# Designing a minibinder against a Spirochaetia BRCT domain-containing protein

The target sequence, which may be one domain of this BRCT domain-containing protein: MESGEEYEPLFAGEVWSVTGSFETFNPRSLALKEIEKRGGRTTGTISGKTTHLLAGRGAGSKLQQAQSLGVIIVDEEQFLKLLEGE

The starting binder, 89 residues long: MRSLIEILRRVYRRAVREMRMSPSQARYLRRAAYRMVRRRGGGGRASRADIYVDLRVVFRRAARREGTSPEGRAAFIRKFTRIVRSVLR

Folding the sequences together gives this model.
Amino acid sequence: MESGEEYEPLFAGEVWSVTGSFETFNPRSLALKEIEKRGGRTTGTISGKTTHLLAGRGAGSKLQQAQSLGVIIVDEEQFLKLLEGE
Amino acid sequence: MRSLIEILRRVYRRAVREMRMSPSQARYLRRAAYRMVRRRGGGGRASRADIYVDLRVVFRRAARREGTSPEGRAAFIRKFTRIVRSVLR
């Protein structure tokens, strides 16, 4: 069973949205899996419950919404750095 | 807008006060803060996201330096994240 129990709970208590295009995470569902493996929840929308946005190229309106709500926005390079952690 | 040194000072002071850290964790965090300043410059141009990511990595490593349970590490990271988001607001 692939659960977050074997991974550090890096994203526990966080709600991430993912938008845009990526080099490493293509398709972007790969990034969703990395978030979930580490205890994060994922969402397709930006709302008051959203804590983070992973924004790739062409992020569009979700980027604007995230900025207005004070969501922490990271790009692919920054996200990879979070995953490497070492 | 706060400088990197002021951000790190506020984060470190709050973490020491509000989080239960071993001496080893506290020492590690202090050394990591010095490395960040050297790498990025004390008054340098690091985005809020870059600072946030660097601090998340450092605190994850600090949490791992003790034999805490997965639940304990998650709680540590949640408390840290709340502190950093507040300081970077």

The site on the target comprised an N-terminal loop (E8 to G13), a patch of strands including E14, H52, I72 and V74, and a helix carrying Q78, K81 and L82. The binder met it with helices 3 and 4. From helix 3, Y52 lay on target H52 and I72, V53 sat against K81 and L82, and R56 paired with E14. From helix 4, A74, I77 and R78 lined up along target P9, L10 and A12.

All structures and outcomes here were computed, with predicted complexes judged at their interfaces, and none was measured. Each design was made from the best one so far, called the working design, and compared with it.

## Design 1: G42->R, Y52->A, R61->K

Relative to the starting binder, the variant with G42->R, Y52->A and R61->K was predicted to bind worse. It could not be placed reliably on the target, so only the old contacts offered clues.

Binder Y52 had hydrogen-bonded to target H52 and rested on H52 and I72, which alanine's methyl group could hardly reproduce. R61 had bonded to the backbone of target E86, while G42, in a loop, had no lasting contact. The missing ring was a plausible cause, though it was not tested alone. The starting binder was kept.

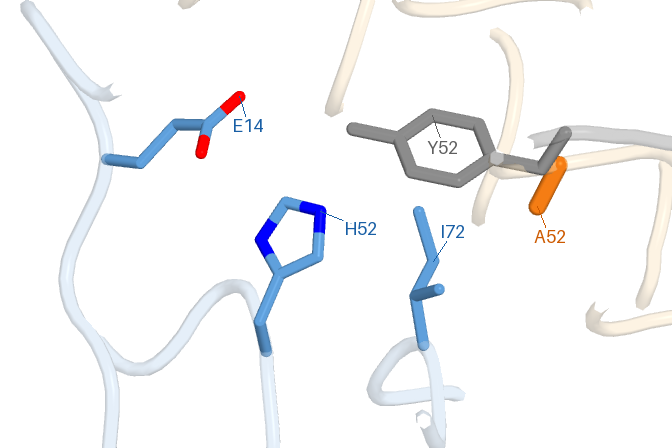
Y52->A near target E14, H52 and I72, with the old side chain in gray, the new one in orange and target residues in blue. In every panel, a dashed line is a polar contact in that particular model; the description keeps to bonds found in a majority of the models.

## Design 2: I77->Y

All told, the I77->Y variant was predicted to bind the target far more strongly. In helix 4, isoleucine had reached only target L10. Tyrosine lay along E8, P9 and L10 and added a hydrogen bond to E8. Binder Y52 also gained contact with target L82, and T81 with E14.

Tyrosine probably suited this loop because its ring could cover proline and leucine while its hydroxyl served the neighboring glutamate. This became the working design.

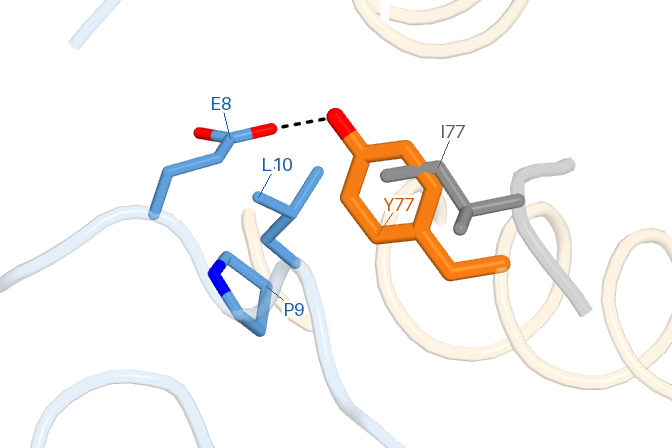
I77->Y beside target E8, P9 and L10.

## Design 3: T81->H

When T81->H was introduced into the working design, predicted binding declined. Binder T81, in helix 4, had both hydrogen-bonded to target E14 and nestled against it. Histidine kept the bond but lost the close fit. Binder Y52 also came away from target L82, and R56 traded contact with L10 for F11.

The bulkier ring may have nudged the surrounding interface out of place. Threonine stayed.

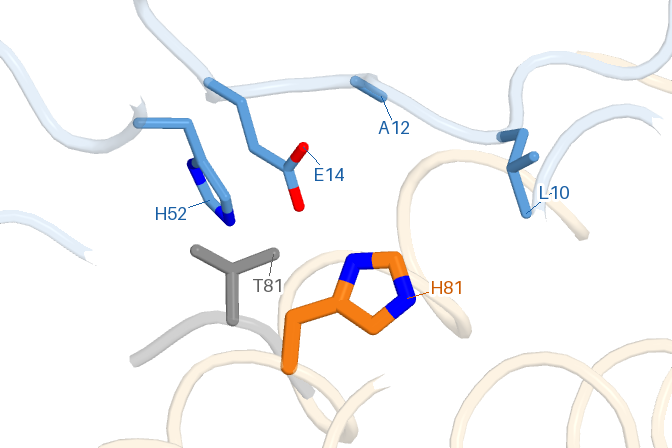
T81->H with target L10, A12, E14 and H52.

## Design 4: Y52->K, R73->H, R78->N

The predicted binding outlook for Y52->K, R73->H and R78->N together was strongly negative, and no dependable bound structure emerged.

In the working design, binder Y52 hydrogen-bonded to target E14 and H52 and touched H52, I72, V74 and L82. R73 formed a salt bridge with E8, and R78 lay over A12 and G13. Lysine offered no flat ring for the hydrophobic patch, and both arginine replacements were shorter and largely uncharged. Any of these could have mattered, and none was carried forward.

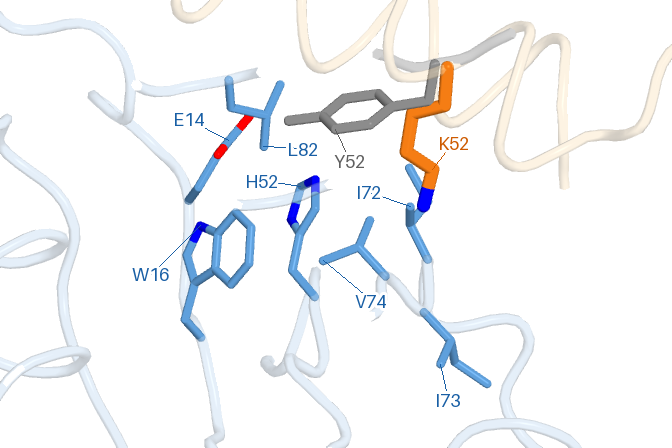
Y52->K, laid onto the earlier design's pose, among target E14, W16, H52, I72, I73, V74 and L82.

## Design 5: V53->T, R60->I, T81->S

With V53->T, R60->I and T81->S, modelled recognition of the target was much poorer. Threonine at binder position 53 still touched target K81 and L82 but lost Q78. Isoleucine at 60 stayed against L10 and G85 but could not make arginine's hydrogen bond to the L82 backbone. Serine at 81 preserved both the bond and the contact with E14. Elsewhere, binder R64 reached E86 and R56 lost its packing against L10.

The visible losses pointed toward helix 3, without separating the two mutations there. The working design was unchanged.

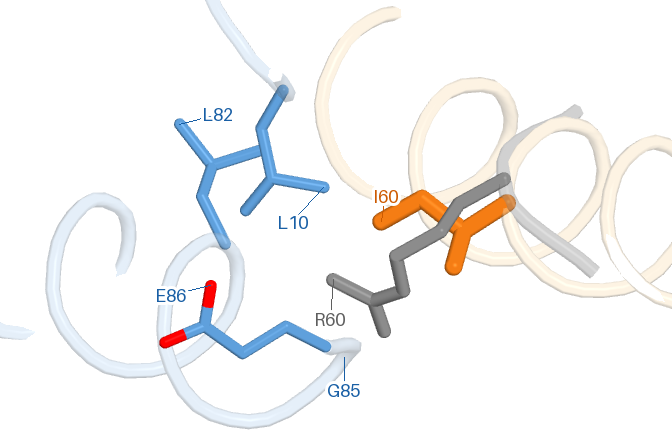
R60->I near target L10, L82, G85 and E86.

## Design 6: V53->N, R60->S, A74->M

Against this target, V53->N, R60->S and A74->M made for a much worse binder by prediction, with no trustworthy docking position.

Asparagine put a polar amide where binder V53 had fitted against target Q78, K81 and L82. Serine was probably too short to take over R60's reach to L10, G85 and the L82 backbone. Methionine added bulk where A74 had sat against P9. Each was a possible cause, and the set was dropped.

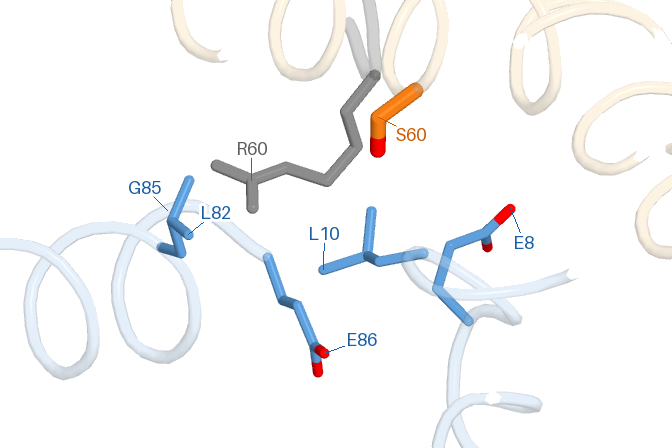
R60->S with target E8, L10, L82, G85 and E86.

## Design 7: R73->A

Relative to the working design, R73->A probably bound about the same. Binder R73, in helix 4, had leaned on target E8 and formed a salt bridge with it. Alanine gave up both interactions and touched P9 instead.

Salt bridges at an interface's edge often contribute little because water competes for both charges. That may have applied here, or the new contact may have compensated. With no clear gain, arginine stayed.

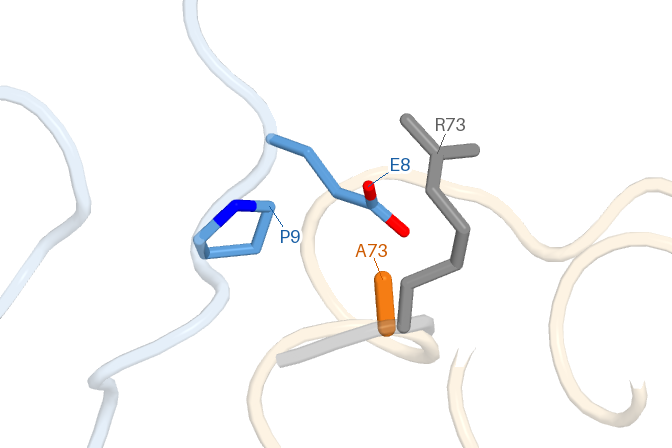
R73->A beside target E8 and P9.

## Design 8: T81->S

All told, the variant with T81->S alone was expected to bind the target more strongly. Like threonine, serine hydrogen-bonded to target E14 and sat against it, so the contacts did not explain the gain.

Since the larger histidine had fared worse, one reading was that this spot preferred a compact hydrogen-bond donor. The result also suggested that serine had not caused the decline in design 5. S81 entered the working design.

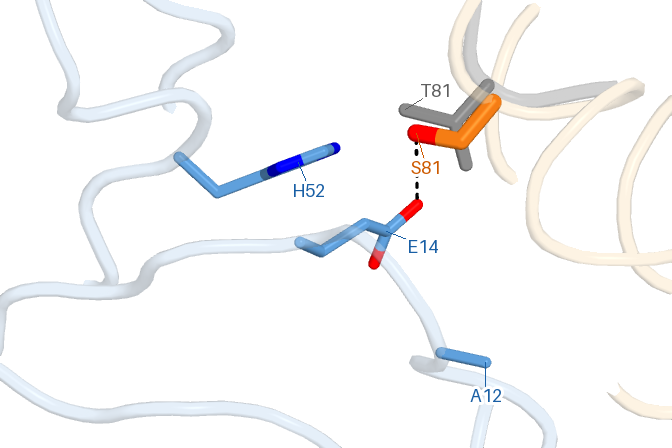
T81->S with target A12, E14 and H52.

## Design 9: A74->G, S81->V, R85->Q

When A74->G, S81->V and R85->Q were introduced, computed binding fell sharply. Glycine only grazed target P9 and A12, where alanine had rested on P9. Valine touched G13 and E14 but had no hydroxyl to bond with the glutamate. Glutamine kept R85's contact with T51 and lost I72.

Binder V53 also pulled away from target Q78 and K81, although R64 gained a salt bridge with E8. Several small losses along helix 4 may have added up, and glycine tends to destabilize helices. None of the three was kept.

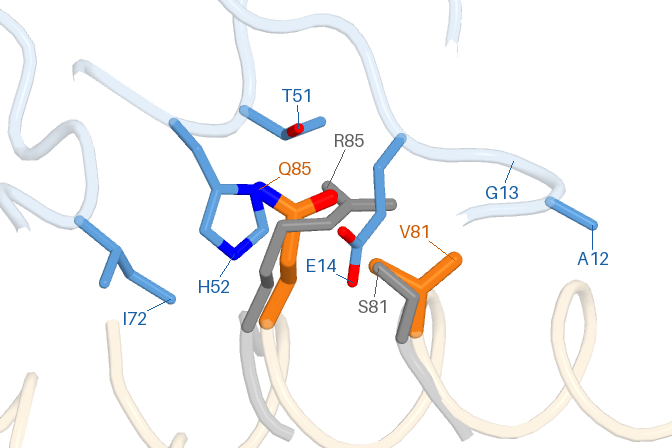
S81->V and R85->Q near target A12, G13, E14, T51, H52 and I72.

## Design 10: R56->K

For R56->K, the predicted binding outlook was positive. In helix 3, lysine did everything arginine had done: it paired with target E14, hydrogen-bonded to the L10 backbone and lay against L10 and L82. The one addition was a salt bridge between binder R64 and target E8.

Both side chains offer a hydrocarbon stem for the leucines and a positive tip for the glutamate. Lysine's smaller tip may simply have fitted better. K56 was carried forward.

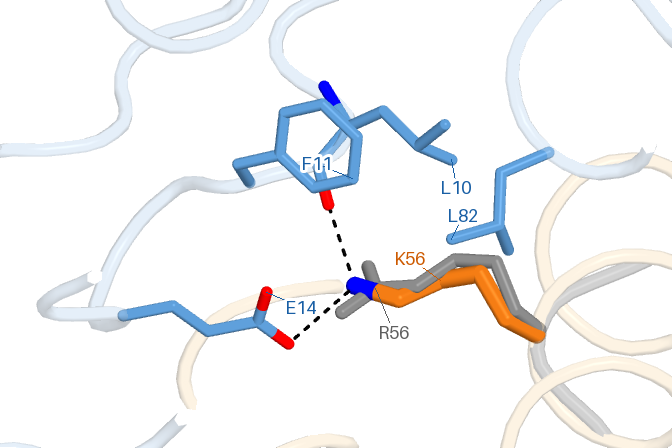
R56->K among target L10, F11, E14 and L82.

## Design 11: M21->L, V57->I, R61->K

In the variant with M21->L, V57->I and R61->K, predicted recognition of the target was better. Binder positions 21, in a loop, and 61, in helix 3, had no persistent target contact before or after. Isoleucine at 57 merely brushed target K81, as valine had. Binder V53 even lost contact with target K81, and R60 with E8.

The contacts therefore did not account for the improvement. These conservative swaps might have steadied the binder's own structure, but none could be credited individually. All three joined the working design.

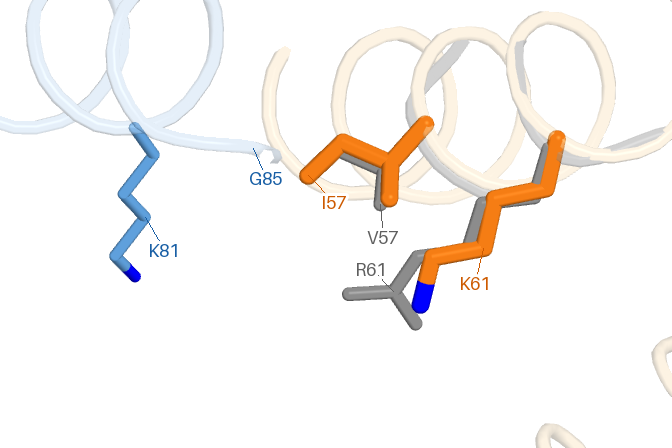
V57->I and R61->K near target K81 and G85.

## Design 12: R48->W, I57->S, S81->K

Against the target, R48->W, I57->S and S81->K made for a far worse predicted binder. Binder R48, in helix 3, had hydrogen-bonded to the backbone of target G70 and V71, whereas tryptophan found no lasting contact. Serine at 57 lost the light touch on target K81.

Lysine at binder position 81 lay against G13 and E14 but formed neither a hydrogen bond nor a salt bridge with E14, despite its opposite charge. Binder Y52 also lost its packing against E14, while K56 gained F11. The missing hydrogen bonds probably contributed, and the set was discarded.

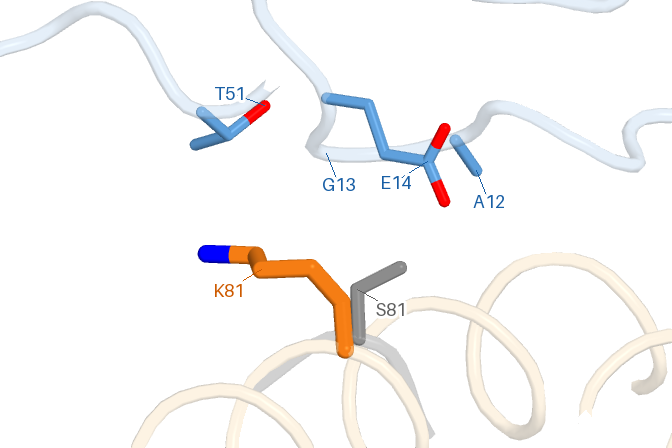
S81->K with target A12, G13, E14 and T51.

## Design 13: V53->E

Relative to the working design, V53->E probably bound far worse, and it had no reliable placement on the target. Binder V53 had been tucked against target Q78 and L82.

Glutamate might have seemed a good partner for nearby target K81, but it likely forced a charge against the leucine, where shedding water would be costly. This single mutation supported a preference for a nonpolar residue here, in keeping with the poor designs containing threonine or asparagine. Valine stayed.

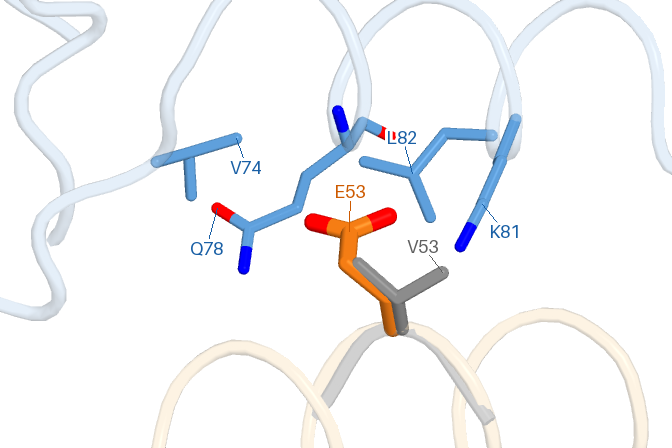
V53->E, laid onto the earlier design's pose, near target V74, Q78, K81 and L82.

## Design 14: R48->K, K56->L, R85->K

All told, the variant with R48->K, K56->L and R85->K was predicted to bind much more weakly, and its position on the target was uncertain.

Leucine at binder position 56 might have suited target L10 and L82, but it could supply neither the salt bridge to E14 nor the bond to the L10 backbone. Lysine at 48 may have struggled to bridge G70 and V71 as arginine had, and R85 had only touched T51. Position 56 was the most drastic chemical change, though it was not isolated. The working design stood.

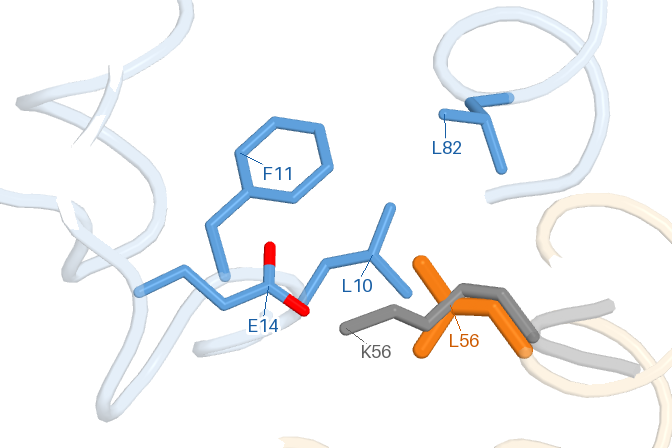
K56->L among target L10, F11, E14 and L82.

## Design 15: R64->H

When R64->H was introduced, predicted binding held roughly steady. In helix 3, histidine replaced arginine's salt bridge to target E8 with a hydrogen bond to the same residue. Binder Y52 lost its hydrogen bond to target H52.

As at position 73, a positive charge facing E8 appeared dispensable on its own. Arginine was retained.

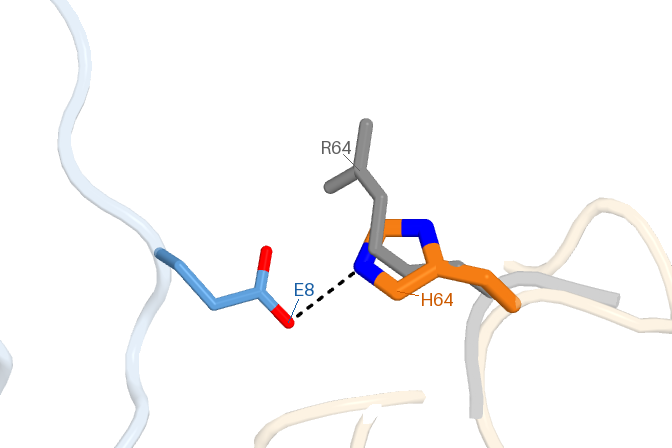
R64->H beside target E8.

## Design 16: Y52->H, I57->E, R78->W

The computed binding outlook for Y52->H, I57->E and R78->W was strongly negative. Histidine at binder position 52 kept the bond to target H52 and the contacts with H52 and I72, but no longer reached E14 or L82. Glutamate at 57 skimmed G85 instead of K81, and tryptophan at 78 touched G13 but lost A12. Binder R48 also lost its bond to V71, while R60 regained E8.

The shorter ring seemed unable to span the patch as tyrosine had, although the other mutations may have shared the blame. These were not adopted.

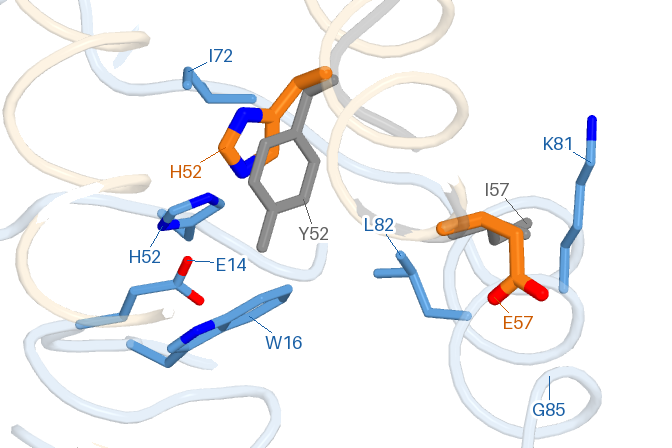
Y52->H and I57->E with target E14, W16, H52, I72, K81, L82 and G85.

## The final design

The best overall was design 11, carrying M21->L, R56->K, V57->I, R61->K, I77->Y and T81->S. Its interface was modelled with confidence, and it was predicted to bind far better than the starting binder.

Its sequence: MRSLIEILRRVYRRAVREMRLSPSQARYLRRAAYRMVRRRGGGGRASRADIYVDLKIVFRKAARREGTSPEGRAAFYRKFSRIVRSVLR

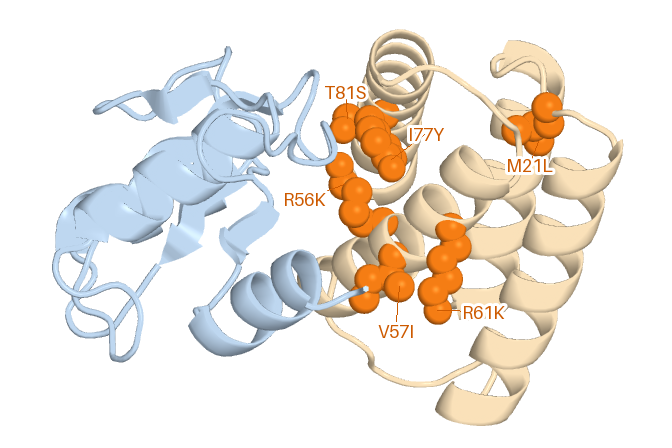
The whole final complex, with the target in pale blue, the binder in pale orange and side chains that differ from the start as orange spheres.

## What this target wants from a binder

The predictions favored tyrosine at binder position 77, covering target P9 and L10 while bonding to E8. Around target E14, they favored lysine at 56, whose stem also met L10 and L82, and a small hydroxyl at 81, with serine ahead of threonine. At 53, they favored nonpolar valine against Q78 and L82.

Tyrosine at 52 appeared to be another anchor, spanning target E14, H52, I72 and L82. Every replacement fared worse, though always alongside other mutations. Similarly indirect evidence supported keeping R48 for the G70 and V71 backbone, R60 against L10, A74 against P9 and R78 over A12 and G13. The salt bridges from 64 and 73 to E8 each looked optional.

The predictions argued most clearly against an acidic residue at 53 and histidine at 81. More tentatively, they disfavored other bulky or nonpolar residues at 81, losing the positive charge at 56, and anything that shortened the reach of the ring at 52.